Scientist: What is the target?

Colleague: An M15 family peptidase from a Phycisphaerae bacterium, possibly just one domain of the protein.

Scientist: And the site?

Colleague: A mostly helical surface, rich in aromatic side chains. Every structure and binding outcome here is computed, not measured.

Scientist: The target sequence is: MSFNQATIDELSTLNSRPANLGAWLIWYMGQFGAHVHVTEGLRSAARQRELFAQGRTRPGPIVTNTLASRHMTGRAFDVDFVGVHPDQVHPAWWQFIGKVGEALGLRWGGRWALRDFRHFEG

The starting design, an 87-residue minibinder, is: DIEKLSDEELDKKEEEVSAILAKINKKIEKDHKDEKDGNTKEDPEDYIKKYGPVYKEYFKYLNLFVKLLMIKLKRLIKKEKEEKKKQ

Backbone model:
């Protein structure tokens, strides 16, 4: 099974451990018919500041409570299901991918008070 | 024959396998604490082939865990579809 180029590119921005575990995660999901891709790996400080401003000085929901994300140090990545709008993904699929990631040794953002079902850290 | 387990038995089995995986992960982390900066951006399929034999016990239980989760997922979705038809 081959990964798409965008996923390879994003995983390539990460430290070895989260990159390798992210690859395992996507591979396992594919074995069960779920096509998953990485939407973001390494993140700039400027982008983190923009996300932090959302719901504070800019419109939109609050999506992060920090200016020091693990994305900024190559330790985190976000995923989505290919071809499905995030709001239309059955909640059980988010629980499934989260548990697989945790079994691999990743931390999953879906456990947090500000739930981030797409987020994994290595 | 895990597909024949009841929902309750599946939940119990998931907890047991999760605990096993947690112990193995802790051992792996301890044995390979210097590996975090191996700094290889290997093709993911090549990484799996290379390190799978090293962690055979780990992948045995990880495969079982993921299969249990998939069975539970399929049952949950089926039950929700059946409940919607009864409305």
């Amino acid at each position: 099974m081959s990964f798409n180029q965008a996923t390879i590119d994003e995983l390539s921005t990460l430290n070895s451990r989260p990159a390798n575990l992210g690859a395992w995660l996507i591979w396992y999901m594919g074995q069960f018919g779920a096509h998953v891709h990485v939407t973001e790996g390494l993140r700039s400080a400027a982008r983190q500041r923009e996300l932090f401003a959302q719901g504070r000085t800019r419109p939109g929901p609050i999506v992060t409570n920090t200016l020091a994300s693990r994305h900024m140090t190559g330790r985190a990545f976000d995923v989505d299901f290919v071809g499905v709008h995030p709001d239309q993904v059955h909640p059980a699929w988010w629980q499934f991918i989260g548990k697989v990631g945790e079994a691999l040794g990743l931390r999953w953002g879906g456990r947090w008070a500000l739930r981030d079902f797409r987020h994994f850290e290595g | 024959d895990i597909e024949k387990l009841s929902d309750e038995e599946l939940d119990k089995k998931e907890e047991e396998v999760s605990a096993i995986l947690a112990k193995i992960n802790k051992k792996i982390e301890k044995d390979h604490k210097d590996e975090k900066d191996g700094n290889t951006k290997e093709d993911p399929e090549d990484y799996i082939k290379k390190y799978g034999p090293v962690y055979k016990e780990y992948f045995k239980y990880l495969n079982l865990f993921v299969k249990l989760l998939m069975i539970k997922l399929k049952r949950l979705i089926k039950k929700e579809k059946e409940e919607k038809k009864k409305q």

Each step mutates the template, meaning the best design so far. What does Glu14→Asp do? That glutamate, in the binder's first helix, forms a salt bridge with the target's Lys99.

Colleague: Predicted affinity falls, and the model cannot place the binder reliably. Aspartate keeps the charge but is one carbon shorter, so it may not reach the lysine.

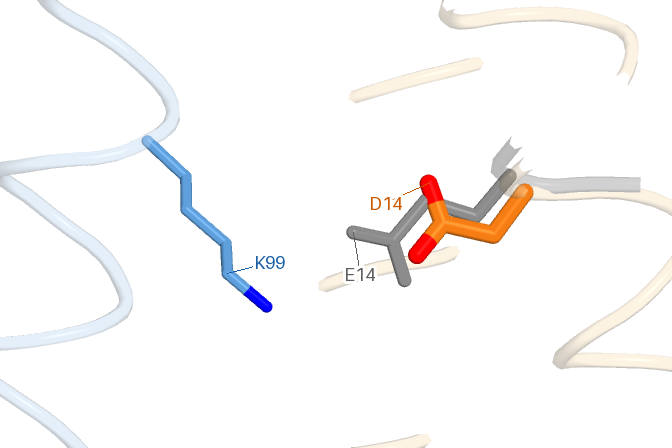
Glu14→Asp beside the target's Lys99, with the old side chain gray, the new one orange and target residues blue. In every panel, a dashed line is a polar contact in that particular model; the text follows the consensus of the predictions, so the two can differ.

Scientist: Next is Val66→Asp + Leu76→Phe, in the binder's third helix. Val66 sits against the target's Tyr28, Phe32 and Val100, while Leu76 grazes its Ala92.

Colleague: The pair is predicted to bind more weakly, with no dependable pose. Burying a carboxylate among hydrophobic side chains is probably costly, though either mutation could be responsible.

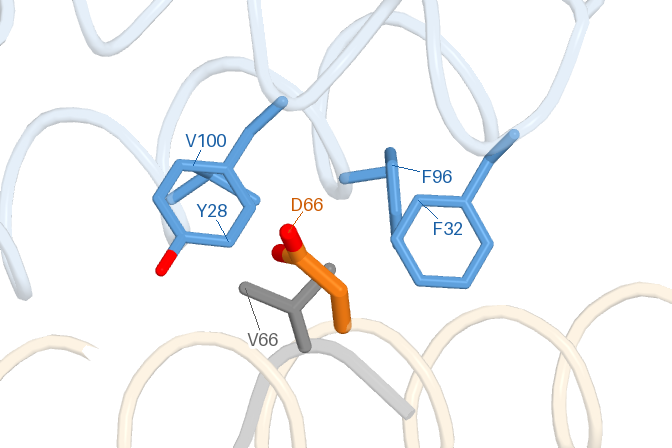
Val66→Asp laid onto the earlier design's pose, with the target's Tyr28, Phe32, Phe96 and Val100.

Scientist: And Phe65→Trp + Leu76→Ala, in the same helix? Phe65 rests on the target's Lys99 and Ala103, and Leu76 has only that light touch on Ala92.

Colleague: By the model, this variant is less likely to bind, and its placement is uncertain. Tryptophan may be too bulky there, but the effect of shortening Leu76 cannot be separated out.

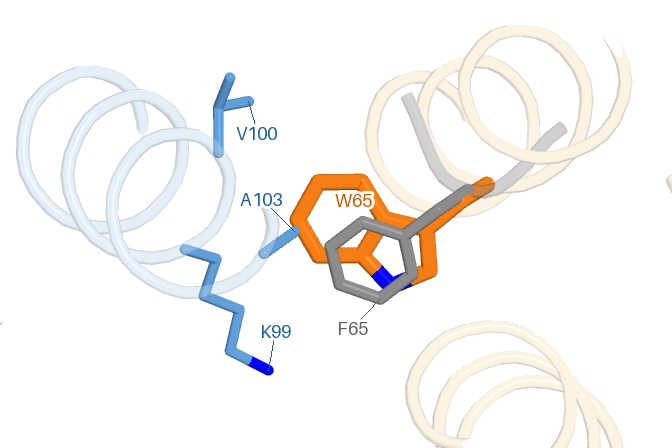
Phe65→Trp with the target's Lys99, Val100 and Ala103.

Scientist: What about Glu45→Ile + Leu73→Gln? Glu45, in the second helix, brushes the target's Met1 and Ser2. Leu73, in the third, nestles against its Ala92, Trp93 and Phe96.

Colleague: Predicted affinity falls, and no clear pose emerges. A polar amide probably suits that aromatic patch less well than leucine, although the isoleucine may contribute too.

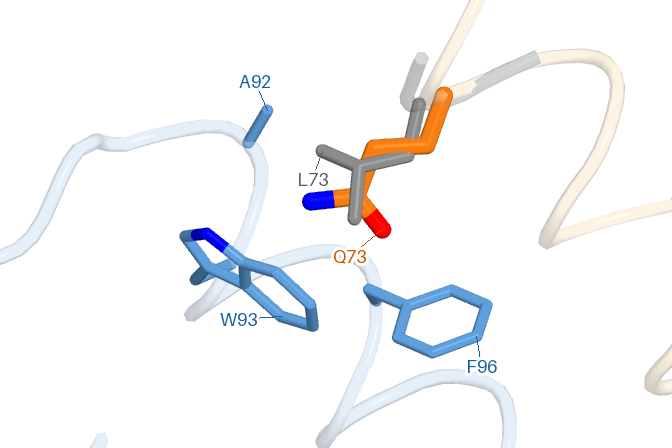
Leu73→Gln with the target's Ala92, Trp93 and Phe96.

Scientist: Then Thr40→Met + Tyr61→Trp. The backbone of Thr40, in a loop, hydrogen-bonds to the target's Ser16. Tyr61, in the third helix, has no lasting target contact.

Colleague: Predicted binding is about the same, so the template stays. Neither new residue engages the target consistently, while the binder's Pro44, Phe59 and Val66 pick up contacts. Either the bond to Ser16 matters little or those gains offset its loss.

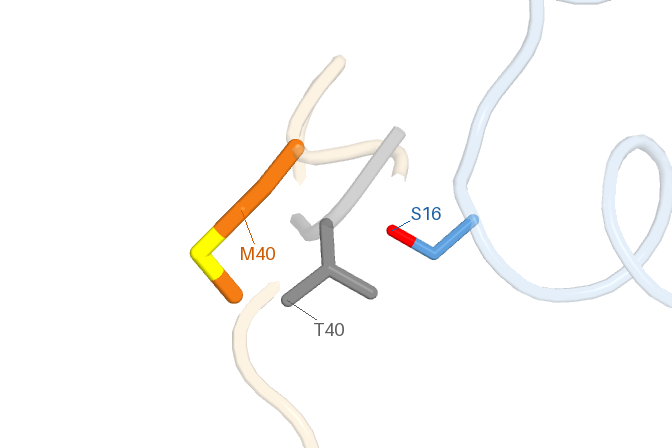
Thr40→Met with the target's Ser16.

Scientist: How does Phe59→Tyr fare? That third-helix ring lies against the target's Trp24.

Colleague: The model sees essentially no change in affinity, and the template keeps phenylalanine. Tyrosine meets Trp24 too, so the ring seems to do the work, with the hydroxyl adding little.

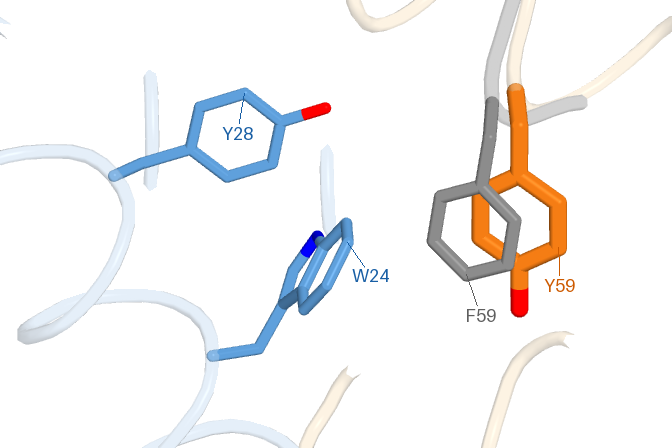
Phe59→Tyr with the target's Trp24 and Tyr28.

Scientist: Further along that helix is Leu69→Tyr. The leucine touches the target's Phe96 and Lys99.

Colleague: That design is predicted to bind more weakly and has no trustworthy pose. A long, rigid ring may not fit the space that leucine fills.

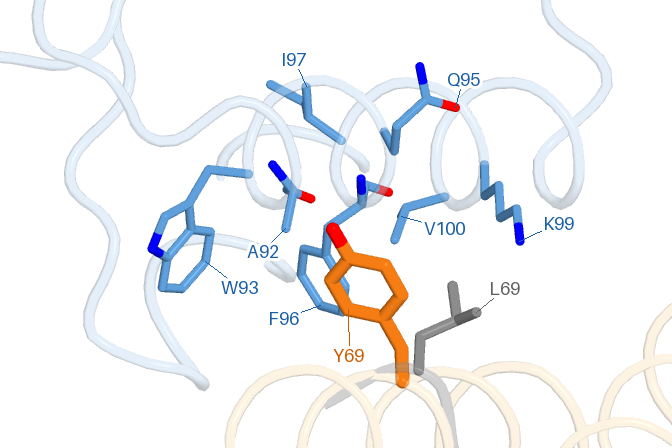
Leu69→Tyr laid onto the earlier design's pose, with target residues including Phe96, Lys99 and Val100.

Scientist: And Ile77→Phe? The isoleucine, toward the end of that helix, leans on His90 in a target loop.

Colleague: Predicted affinity rises, and this becomes the template. Phe77 keeps His90 and also reaches the target's Trp93, so the larger ring probably covers more aromatic surface. That seems to outweigh contacts lost by the binder's Lys41, Pro44 and Tyr47.

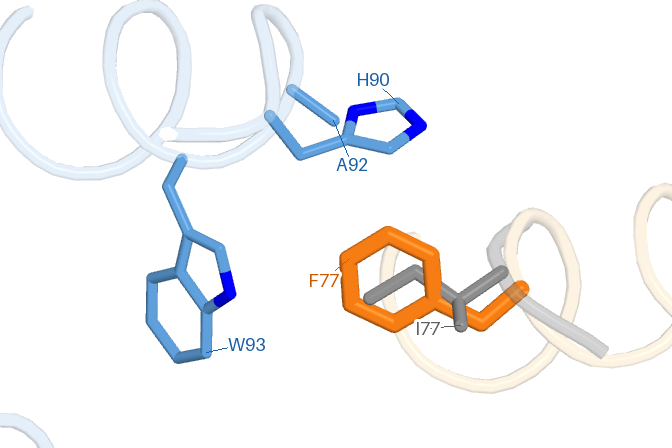
Ile77→Phe with the target's His90, Ala92 and Trp93.

Scientist: One helical turn on, what does Glu80→Pro do? The glutamate hydrogen-bonds to the same His90.

Colleague: Binding becomes less likely, by the model. Proline makes no steady contact, and the binder's Tyr58 and Leu62 each lose an interaction, despite gains in the second helix. Proline lacks the carboxylate and tends to disrupt helices; either could matter.

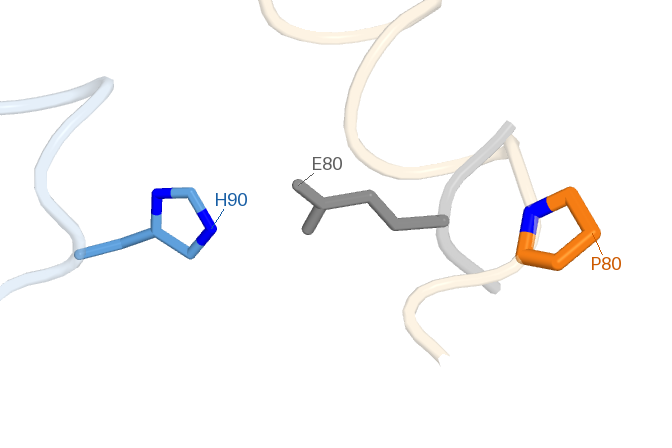
Glu80→Pro with the target's His90.

Scientist: Back in the first helix, what about Glu14→Lys, replacing the salt-bridge partner of the target's Lys99?

Colleague: Predicted affinity falls sharply, and the pose becomes unreliable. An attraction presumably turns into repulsion, especially with the binder's Lys72 already near Lys99.

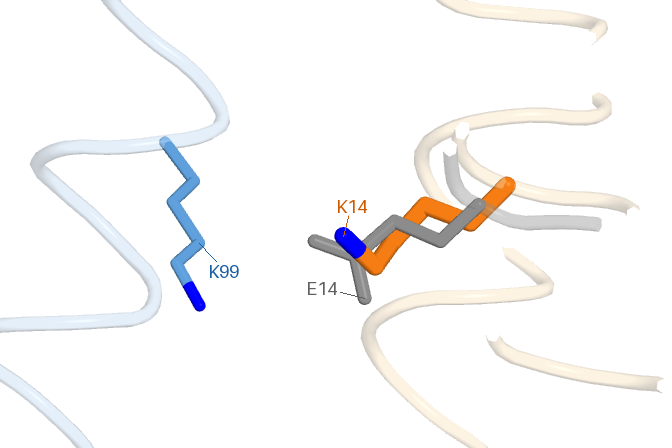
Glu14→Lys with the target's Lys99.

Scientist: And Glu80→Gln, at the residue that hydrogen-bonds to the target's His90?

Colleague: It is predicted to bind more weakly. Glutamine still makes the hydrogen bond, so the contacts don't explain the drop. The negative charge may count, which would fit the proline result too.

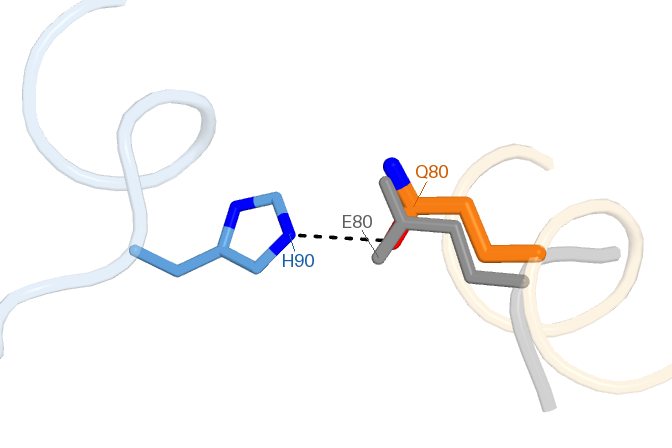
Glu80→Gln with the target's His90.

Scientist: Next comes Asp37→Phe + Leu62→Met. Asp37 is a loop residue without a regular target contact. Leu62, in the third helix, touches the target's Tyr28, Ala103 and Leu104.

Colleague: This pair is predicted to bind much more tightly and becomes the template, with Phe77 retained. Met62 keeps leucine's partners, and Phe37 only skims the target's Asn20, but the pose shifts. The binder's His32 now meets Arg17, its Glu35 backbone bonds to Ser16, and its Tyr58 reaches Trp24 while losing a bond to Ala103's backbone. Flexible methionine may let the helix settle differently, or phenylalanine may reshape the loop; neither can be credited alone.

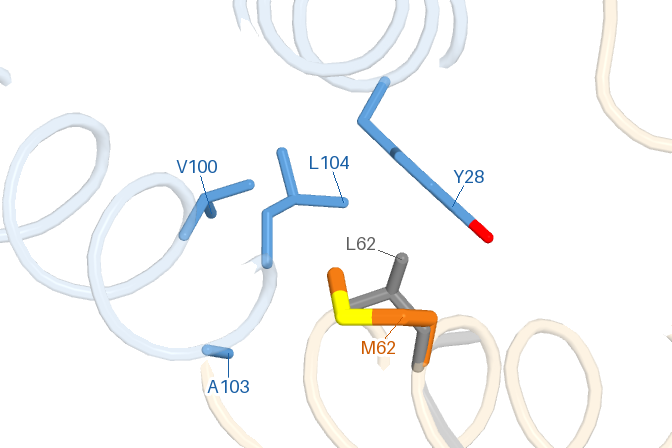
Leu62→Met with the target's Tyr28, Val100, Ala103 and Leu104.

Scientist: What of Tyr51→Leu + Phe59→Gln? Tyr51, in the second helix, has no persistent target contact. Phe59 now rests on both Trp24 and Tyr28 of the target.

Colleague: The model makes this one less likely to bind. Leu51 stays out of contact, and Gln59 hydrogen-bonds to Tyr28, while the binder's Asn63 loses its own bond to that tyrosine. The new His32 and Glu35 contacts go too, although the binder's Glu29 gains a salt bridge with Arg17. Losing the ring at 59 is a plausible cause, but Tyr51 may also support the binder's fold.

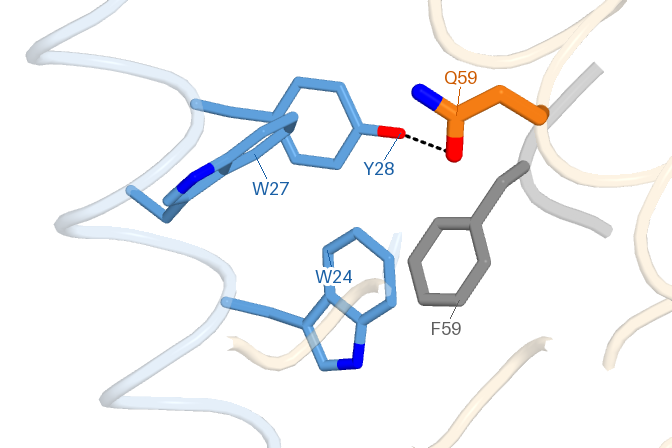
Phe59→Gln with the target's Trp24, Trp27 and Tyr28.

Scientist: And Val66→Met + Phe77→Asp? Val66 sits among the target's Tyr28, Phe32 and Val100, and Phe77 covers its His90 and Trp93.

Colleague: The result is predicted to bind far more weakly, with no settled pose. Aspartate removes the ring that helped earlier, and methionine may crowd the valine's niche. Both could contribute.

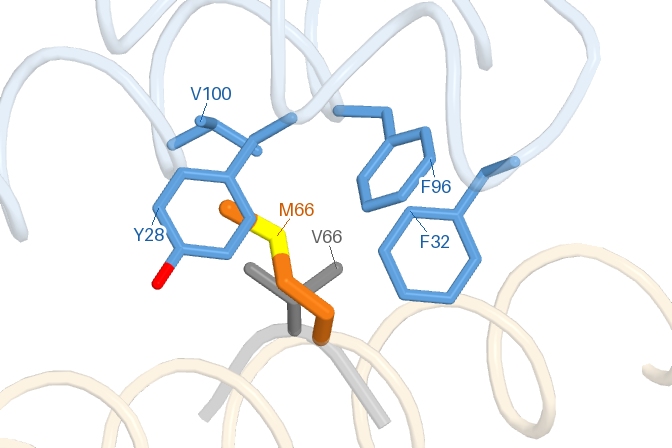
Val66→Met with the target's Tyr28, Phe32, Phe96 and Val100.

Scientist: How about Glu14→Ser, again opposite the target's Lys99, where glutamate makes its salt bridge?

Colleague: There is a large fall in predicted affinity, and the binder's position is unresolved. Serine is short and uncharged. Taken with aspartate and lysine, this suggests the position needs both negative charge and reach.

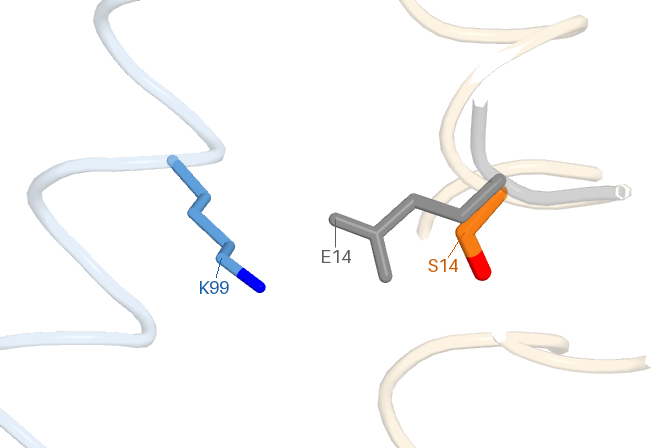
Glu14→Ser laid onto the earlier design's pose, with the target's Lys99.

Scientist: What does Val66→Ile do, in that cluster of the target's Tyr28, Phe32 and Val100?

Colleague: Predicted affinity falls. Isoleucine keeps those partners and adds Phe96, but the binder's Met70 loses the target's Trp93. The extra carbon may nudge the helix outward, so touching more residues need not mean fitting better.

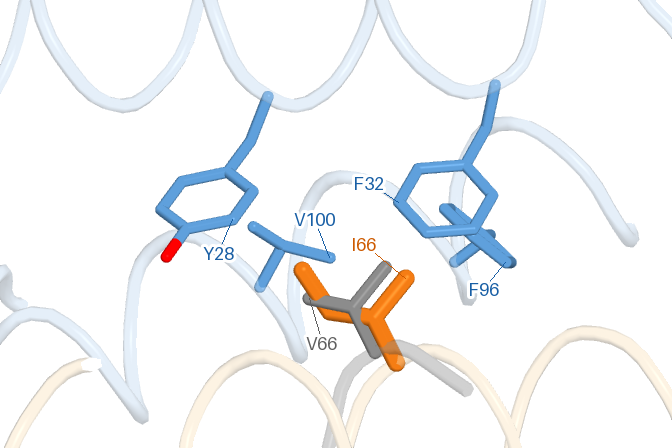
Val66→Ile with the target's Tyr28, Phe32, Phe96 and Val100.

Scientist: And Lys36→Leu? That loop lysine only just reaches the target's Ser16.

Colleague: By the model, it is less likely to bind. Leu36 grazes the target's Trp24 instead, and the binder's Glu29, Phe37 and Val66 gain contacts. However, His32, Glu35 and Tyr58 lose the ones that came with the shifted pose. The lysine may matter indirectly, through the loop's shape.

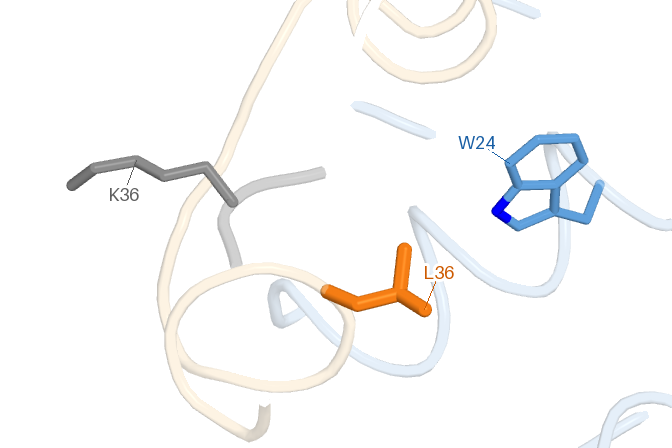
Lys36→Leu with the target's Trp24, the old binder laid onto the new pose.

Scientist: What about Phe59→Tyr + Leu76→Phe? Phe59 lies against the target's Trp24 and Tyr28, and Leu76 lightly touches its His90 and Ala92.

Colleague: This combination is predicted to bind much more weakly. Tyr59 keeps both partners, and Phe76 presses more fully on His90 and Ala92, but the binder's His32, Glu35 and Met70 lose Arg17, Ser16 and Trp93, respectively. Tyr59 alone was neutral, which points toward the bulk of Phe76 displacing the binder. That was on an earlier template, though, so the inference is tentative.

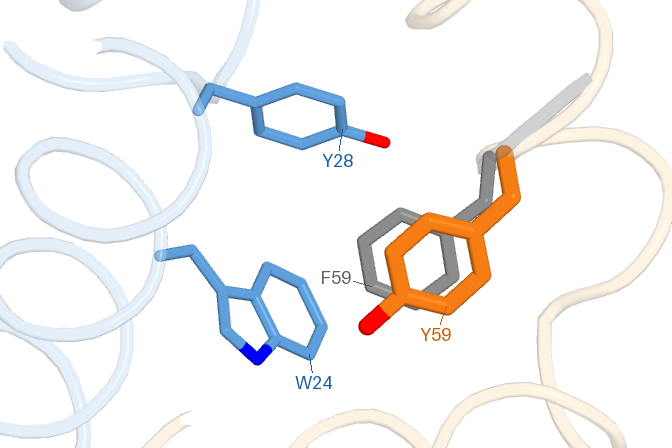
Phe59→Tyr with the target's Trp24 and Tyr28.

Scientist: Which design is best overall?

Colleague: The one carrying Asp37→Phe + Leu62→Met + Ile77→Phe. It is predicted to bind far more tightly than the starting design, with a confidently modelled interface.

Its sequence is: DIEKLSDEELDKKEEEVSAILAKINKKIEKDHKDEKFGNTKEDPEDYIKKYGPVYKEYFKYMNLFVKLLMIKLKRLFKKEKEEKKKQ

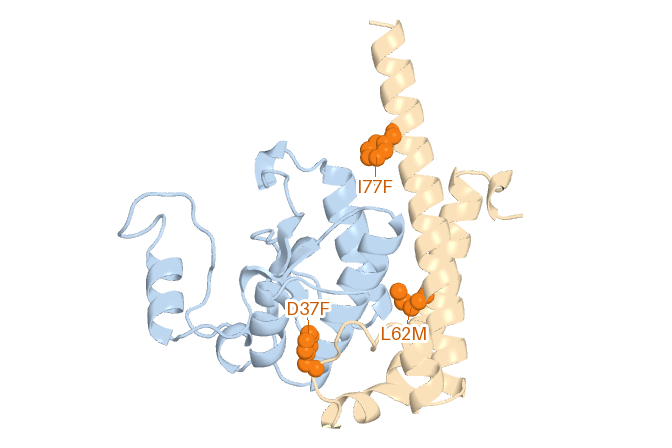
The whole final complex, with the target pale blue, the binder pale orange and the side chains that differ from the start as orange spheres.

Scientist: So what does this target want from a binder?

Colleague: The predictions favor a helix with a closely fitted hydrophobic face. On the binder, that means a ring at 59 against the target's Trp24 and Tyr28, a small valine at 66, leucine at 69 by Phe96, and phenylalanine at 77 over His90 and Trp93. Met62, Phe65, Met70 and Leu73 complete that face, and Met62 is favored together with Phe37 in the loop. Around it, the predictions favor glutamate at 14 for the target's Lys99, glutamate at 80 for its His90, and keeping Lys36.

They argue against shortening Glu14 or reversing its charge, replacing Glu80 with proline or glutamine, and adding bulk at 66 or 69. Less certainly, since those mutations came in pairs, they discourage larger rings at 65 and 76, and polar or charged side chains in place of the hydrophobic ones at 59, 66, 73 and 77.